# Reshaping a minibinder against RimM, side chain by side chain

A tryptophan near the end of the target chain marks this binding site, with a tyrosine, an aspartate and a stretch of hydrophobic strand residues nearby. The target is the ribosome maturation factor RimM from Gammaproteobacteria, and its partner is a 64-residue minibinder with two helices. All structures and binding effects here are model predictions, and experiments might show something different.

Target sequence: MGRIGAPHGIRGWSQVWSYADPPQGLLRHRQFTAVRHGQTRTLTIADSRMQDDRLRVRFDGVEDRDAAALLTGFELSVPRAALQPPPAGSWYWHDLVGLSVVAVDGMALGRVERLIETGAHDVLVVTGERERLIPFVHPQIVKRVDLDAGRIDVDWDAEY

Starting binder: MSAFEKLLLEYRMLGLIVKVERRHLRRLPEGSPEWRRRRADFLRYVAEHERARREVMRELAAAQ

Modelled complex:
């Protein structure tokens, strides 16, 4: 669904990384379950703003930077049945975790354990014989995501 | 993961993307329509990789 990033300003706003498409589709829901390392909270959006392709959100009861900083790193979720399907070429993070990752030459590389957010691209953390970090860049690297088959096909050298 | 560690990861990943795209570009007939599309992507990733490198170097210099 999304992930709460760093505080923005001093009035309780946070950067939010939306996995919805369009990104503002996250805002169709006002109340979220937020989870971080065994801690679970219910958060409600008080205000939101899209600026330069960045989503900024202020949650109810969060009115300063220190309060916003406590939210950094929480993953936002909603009931899965309520989600709209993503458009072609995009996928929700929770749908990607656990998928088998296979190189285009047929070599099994492992399963997606989690994703890492960077400034430009998300990175699949794939656990198999060893940990592999594979950029989630479609269609250049990730060629196909088949949710029904539980598989991601990647153009990636096994030795990378 | 710290912001700098994420920047280093981004830099590493872009470098590997460039390697993948260069390999594919070399296997295509030069001047073909697919070659031109792949070359455009390749040059874009090269530019992004160089930008990430400069950001890494800037952060290293600032840490001294």
């Amino acid at each position: 669904m999304g992930r709460i990033g760093a505080p923005h300003g001093i009035r309780g706003w946070s950067q939010v990384w939306s996995y919805a498409d369009p990104p503002q589709g996250l805002l169709r829901h006002r109340q979220f379950t937020a989870v971080r390392h065994g801690q679970t909270r219910t958060l409600t959006i008080a205000d939101s703003r899209m600026q330069d392709d960045r989503l900024r959100v202020r949650f109810d009861g969060v009115e300063d930077r220190d309060a916003a900083a406590l939210l950094t790193g929480f993953e936002l979720s909603v009931p899965r049945a309520a989600l709209q399907p993503p458009p072609a070429g995009s996928w929700y993070w929770h749908d990607l975790v656990g998928l088998s990752v296979v190189a285009v030459d047929g070599m099994a590389l492992g399963r997606v354990e989690r994703l890492i957010e960077t400034g430009a691209h998300d990175v699949l953390v794939v656990t198999g014989e060893r940990e592999r970090l594979i950029p989630f860049v479609h269609p250049q690297i990730v060629k196909r995501v088949d949710l029904d088959a539980g598989r991601i096909d990647v153009d990636w050298d096994a030795e990378y | 993961m710290s912001a700098f560690e994420k920047l280093l990861l981004e830099y590493r990943m872009l470098g590997l993307i460039v390697k993948v795209e260069r390999r594919h570009l070399r296997r295509l007939p030069e001047g073909s329509p697919e070659w031109r599309r792949r070359r455009a992507d390749f040059l874009r990733y090269v530019a992004e990789h160089e930008r990430a490198r400069r950001e890494v170097m800037r952060e290293l210099a600032a840490a001294q």

The binder's first helix supplies most of the contacts. Each mutant is made from, and compared with, the working design, meaning the best one so far. Changes are always in the binder.

## L16F

Binder L16, in the first helix, rests against target W156 and Y160. Replacing it with phenylalanine is predicted to impair binding. F16 keeps both partners, but binder V20 loses its contact with W156, suggesting that the larger ring disturbs the packing one turn along the helix.

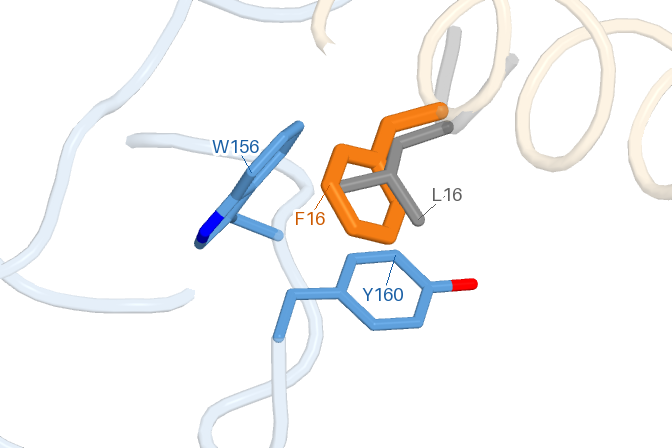
L16F beside target W156 and Y160, with the old side chain in gray, the new one in orange and target residues in blue. Each close-up shows one of several predicted models, with close polar atoms joined by dashes; a bond that most other predictions lack is treated as absent in the text.

## R23H

Further along that helix, R23 forms a salt bridge with target D155. Histidine in its place is predicted to be tolerated, though without a gain, so arginine stays. H23 makes no lasting target contact, which implies that the salt bridge adds little, as is common for ion pairs exposed to water.

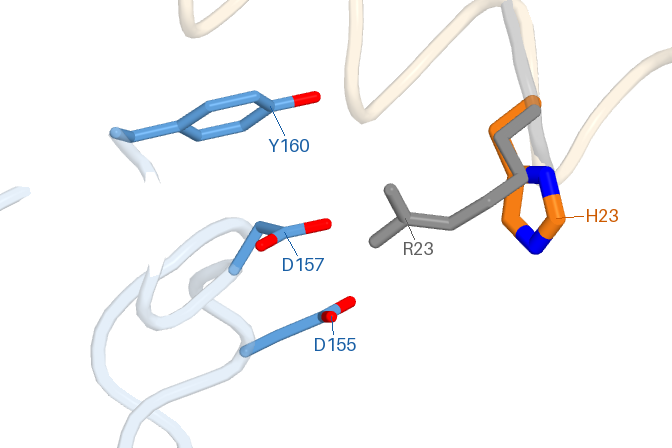
R23H with target D155, D157 and Y160.

## I17L

I17, in the middle of the first helix, touches target P135 and I141. With leucine there, the modelled interface deteriorates. L17 keeps I141 but trades P135 for V137, while binder E10 and L14 gain contacts around target T118 and A120. Isoleucine branches closer to the backbone, and that shape may fit better against the proline.

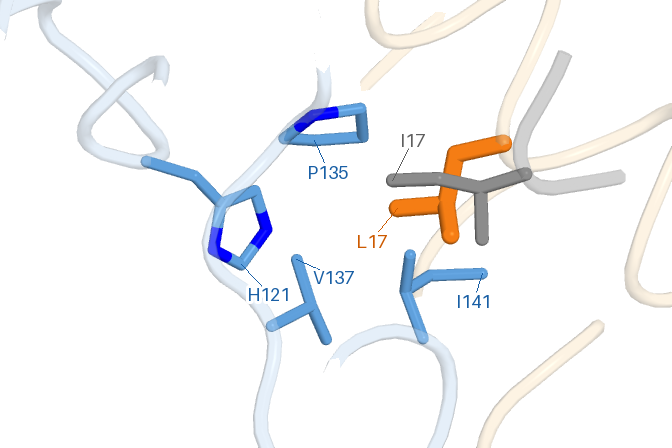
I17L among target H121, P135, V137 and I141.

## E10S/E21A

Two glutamates of the first helix change together: E10, which lies against target A120, and E21, which meets target Q140. The pair is predicted to be advantageous, and this mutant becomes the working design.

S10 only grazes target T118 and A120, and A21 has no steady partner. However, binder I17 gains target H121 and V137, and binder H24 now touches Q140. Removing long, charged side chains may let the helix settle more closely, although neither change can be credited alone.

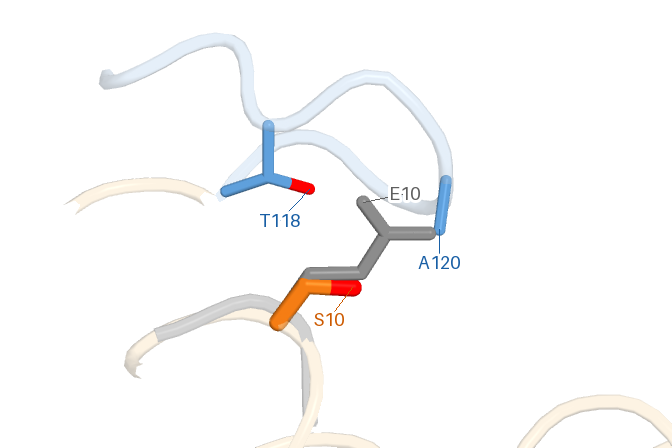
E10S near target T118 and A120, with the old binder laid onto the new pose.

## L9H

Early in the first helix, L9 nestles among target I116, T118 and V123. Histidine here is predicted to be severely damaging, and the binder can no longer be placed reliably. A polar ring probably suits this largely hydrophobic patch poorly.

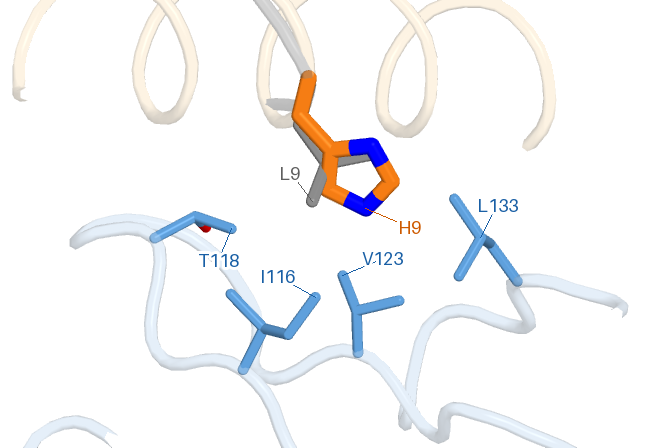
L9H laid onto the earlier design's pose, with target I116, T118, V123 and L133.

## M13S/R27N

This mutant alters first-helix residues M13, which lies across target V123, L133 and P135, and R27, which has no stable contact. It is far inferior by the score.

S13 touches target H121 and P135 but loses V123 and L133, while N27 stays free. Some contacts form elsewhere, yet binder V20 leaves target W156 and binder E48 loses a hydrogen bond to H121. Losing methionine's long nonpolar chain is the likelier cause, though it is not tested separately.

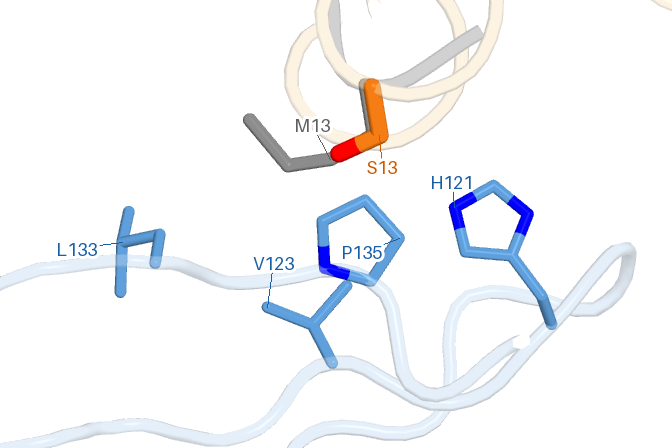
M13S with target H121, V123, L133 and P135.

## L9V

Binder L9, the partner of target I116, T118 and V123, now becomes valine. The modelled interface fares about the same, and leucine is retained. V9 touches target L133 instead. Set beside L9H, this suggests that nonpolar character matters more here than exact size.

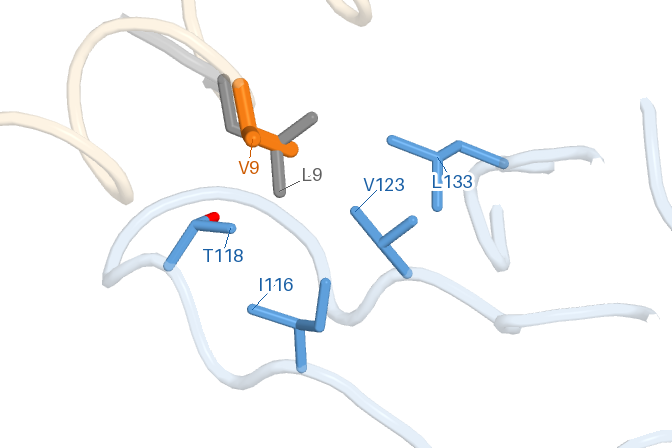
L9V with target I116, T118, V123 and L133.

## L16F on the E10S/E21A background

Phenylalanine again replaces L16 against target W156 and Y160, this time with S10 and A21 present. The change is predicted to be damaging. As before, F16 holds both aromatic partners while binder V20 loses W156, strengthening the inference that the ring is too bulky.

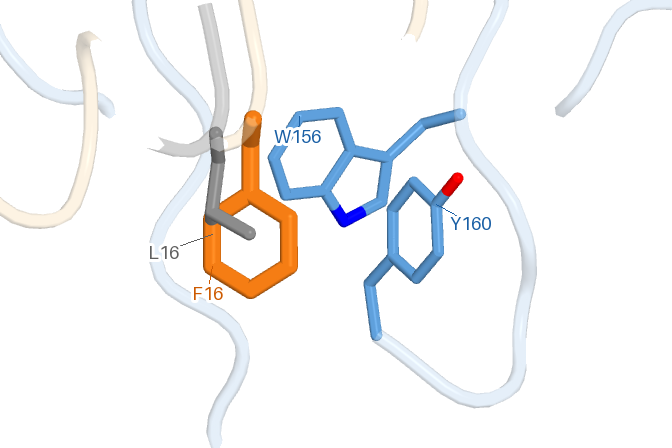
L16F next to target W156 and Y160.

## R23N/H24N

Both of these first-helix neighbours engage target D155, R23 through its salt bridge and H24 through a hydrogen bond, and H24 also touches target Q140. Two asparagines are predicted to be tolerated, with no advantage, and are not kept.

N23 has no steady contact, whereas N24 hydrogen-bonds to both D155 and the Q140 backbone. The new bond may offset the lost bridge, or both effects may simply be small.

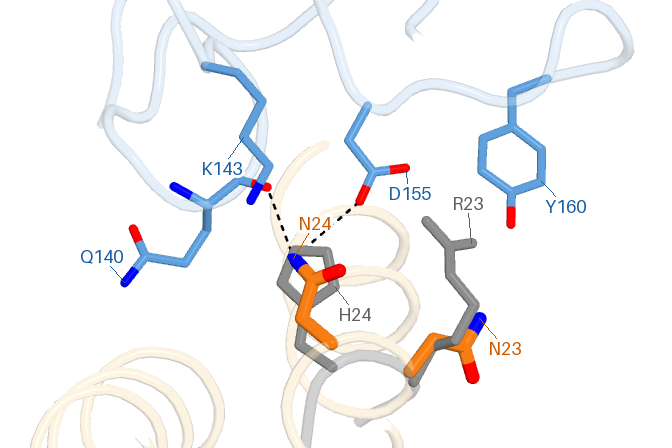
R23N/H24N with target Q140, K143, D155 and Y160.

## R12E/R23Y

Two arginines leave the first helix: R12, which just brushes target L133, and R23, which pairs with target D155. The mutant is inferior by the score. It adopts a different pose, in which neither new residue holds a target contact. Losing positive charge near an acidic part of the target might contribute, but the contacts do not single out a cause.

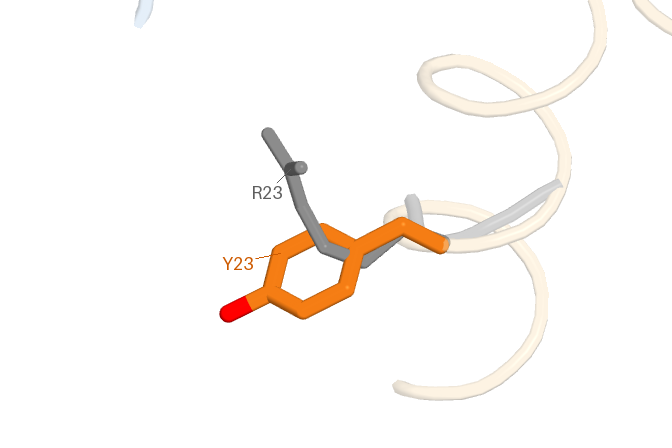
R23Y with the old binder laid onto the new pose and no target residue close enough to draw.

## S2K/K6H

S2, in the binder's opening loop, has no regular partner, and K6, in the first helix, lightly touches target E117 and T118. Changing them to lysine and histidine is predicted to impair binding greatly.

K2 forms a salt bridge with target D53, and H6 meets target P22. Meanwhile, binder L9 loses target V123 and binder V20 loses target W156. The new contacts may draw the helix away from its hydrophobic seat.

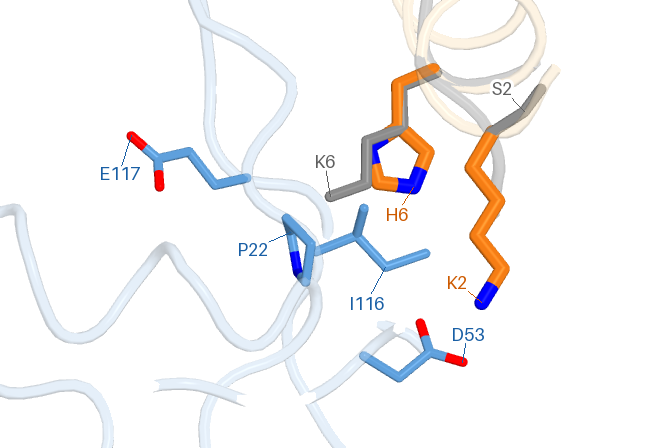
S2K/K6H with target P22, D53, I116 and E117, the old binder laid onto the new pose.

## H24Q

Binder H24, which touches target Q140 and hydrogen-bonds to target D155, changes on its own to glutamine. This is predicted to improve binding, and Q24 joins the working design.

Q24 keeps the bond to D155 and adds one to the Q140 backbone, so an amide seems well suited to linking the two. Asparagine makes the same bonds without a gain, perhaps because it is shorter or because R23N accompanies it.

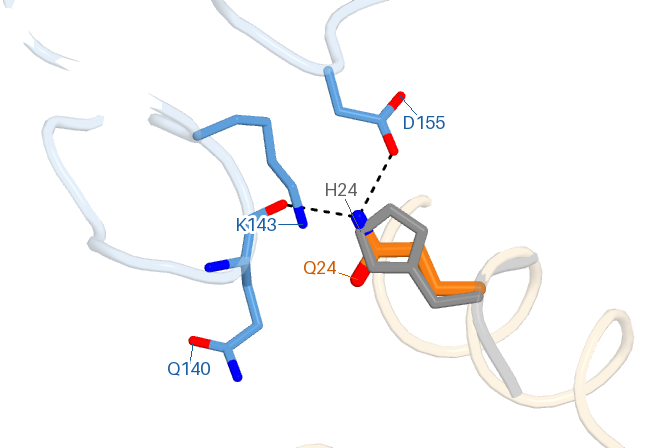
H24Q with target Q140, K143 and D155.

## I17W/Q24H

Tryptophan replaces binder I17, now against target P135 and V137, while Q24, bonded to target Q140 and D155, reverts to histidine. The modelled interface deteriorates sharply, and no dependable pose emerges. The reversion presumably costs something, but earlier designs dock with H24, so crowding by tryptophan is the more plausible reason for the lost pose.

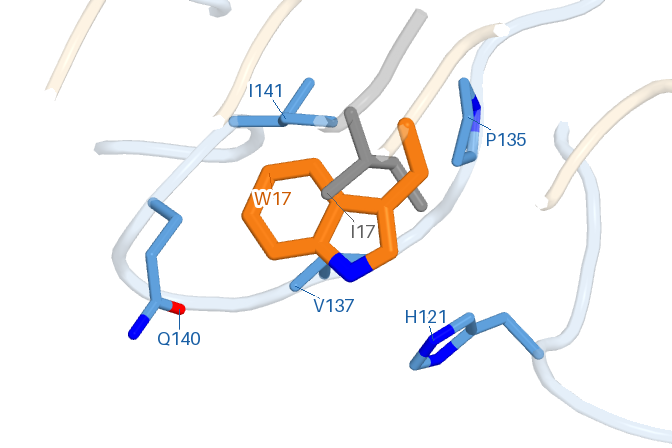
I17W among target H121, P135, V137, Q140 and I141.

## R27A/R38Q

R27 in the first helix makes no steady contact, while R38 in the second sits close to target K143, another positive charge. The mutant with alanine and glutamine at these positions is superior by the score and is carried forward.

A27 still has no partner, and Q38 only skims target Q140. Relief of charge repulsion is a reasonable explanation, though the share of each change is unknown.

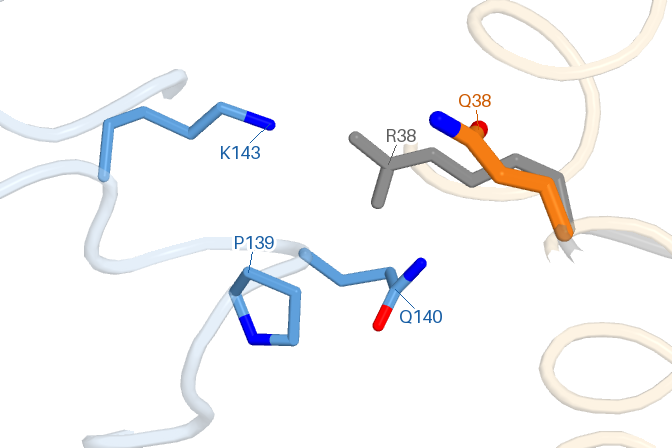
R38Q near target P139, Q140 and K143.

## L14I/E48A

Both positions face target H121: L14 brushes it from the first helix, and E48 hydrogen-bonds to it from the second. Together, the changes are predicted to be highly damaging. The pose is too uncertain to assign contacts. Alanine cannot supply that hydrogen bond, and isoleucine's branching may disturb helix packing, so either could be responsible.

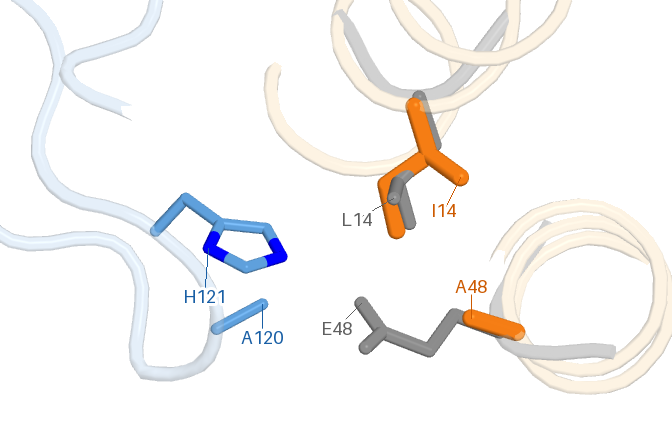
L14I/E48A laid onto the earlier design's pose, with target A120 and H121.

## L16E/Y45D

Acidic residues replace L16, which rests on target W156 and Y160, and second-helix Y45, which lies against target V137 and Q140 and hydrogen-bonds to the latter. The result is far inferior by the score, with no trustworthy placement of the binder. Burying a carboxylate is costly, and that penalty could apply at either position.

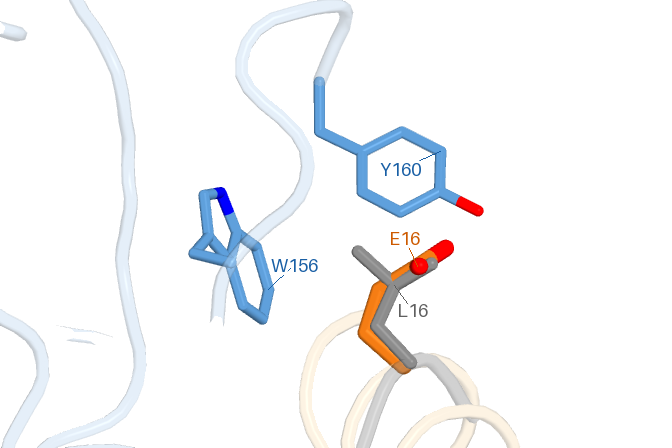
L16E beside target W156 and Y160.

## Q24D

Binder Q24 links the backbone of target Q140 to target D155. Aspartate in its place is predicted to impair binding severely. Both hydrogen bonds disappear, and D24 brings a negative charge close to D155. Repulsion probably explains much of this, since the similarly sized but neutral asparagine is accommodated in R23N/H24N.

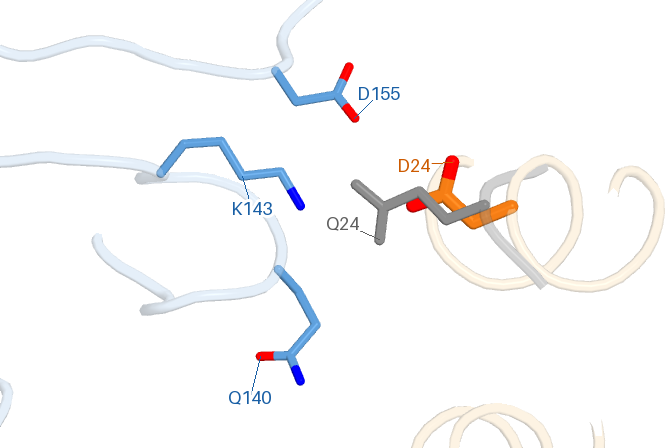
Q24D with target Q140, K143 and D155.

## L9V/Y45I

This mutant shrinks L9, which contacts target I116, T118 and V123, and Y45, which contacts target V137 and Q140. The modelled interface deteriorates, so the working design stands.

V9 reaches only T118, and I45 touches Q140 without a hydrogen bond. The bond from binder E48 to target H121 is among the other losses. Because L9V alone is neutral on an earlier background, suspicion falls on losing the tyrosine, or on the combination.

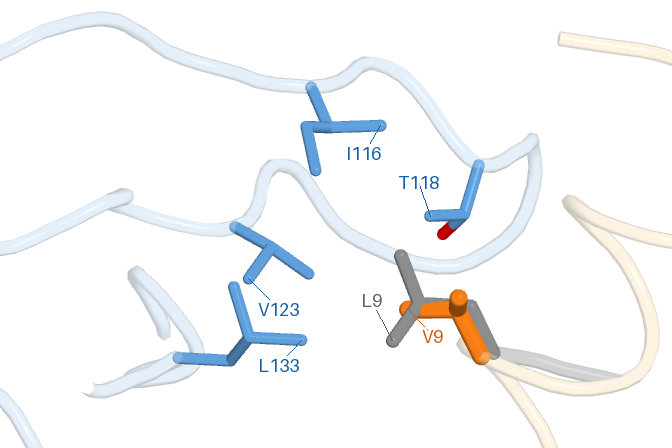
L9V with target I116, T118, V123 and L133.

## E10S/E21A/H24Q/R27A/R38Q

The best design overall combines these five changes. It is far superior to the start by the score, and its interface is predicted with confidence.

Final binder: MSAFEKLLLSYRMLGLIVKVARRQLRALPEGSPEWRRQRADFLRYVAEHERARREVMRELAAAQ

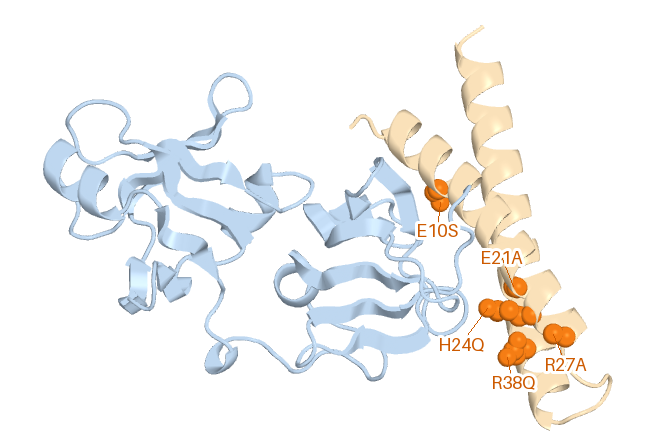
The whole final complex, with the target in pale blue, the binder in pale orange and side chains that differ from the start as orange spheres.

## What RimM wants from a binder

The predictions favor a hydrophobic stripe along the binder's first helix. L9 and M13 cover the target strands around V123, I17 meets target P135, V137 and I141, and L16 and V20 share target W156. Position 9 accepts leucine or valine, whereas leucine at 16 and isoleucine at 17 outperform the alternatives tried.

Around that stripe, the predictions prefer glutamine at binder position 24, bonding to target D155 and the Q140 backbone. They also support keeping Y45 against target Q140 and E48 against target H121, with small residues at 10 and 21 and neutral ones at 27 and 38. That evidence, like the evidence for M13, comes from paired changes. The salt bridge from binder R23 appears dispensable.

The predictions argue against polar or charged side chains in the stripe, aromatic bulk at 16 or 17, an acid facing target D155 and, probably, a positive charge beside target K143.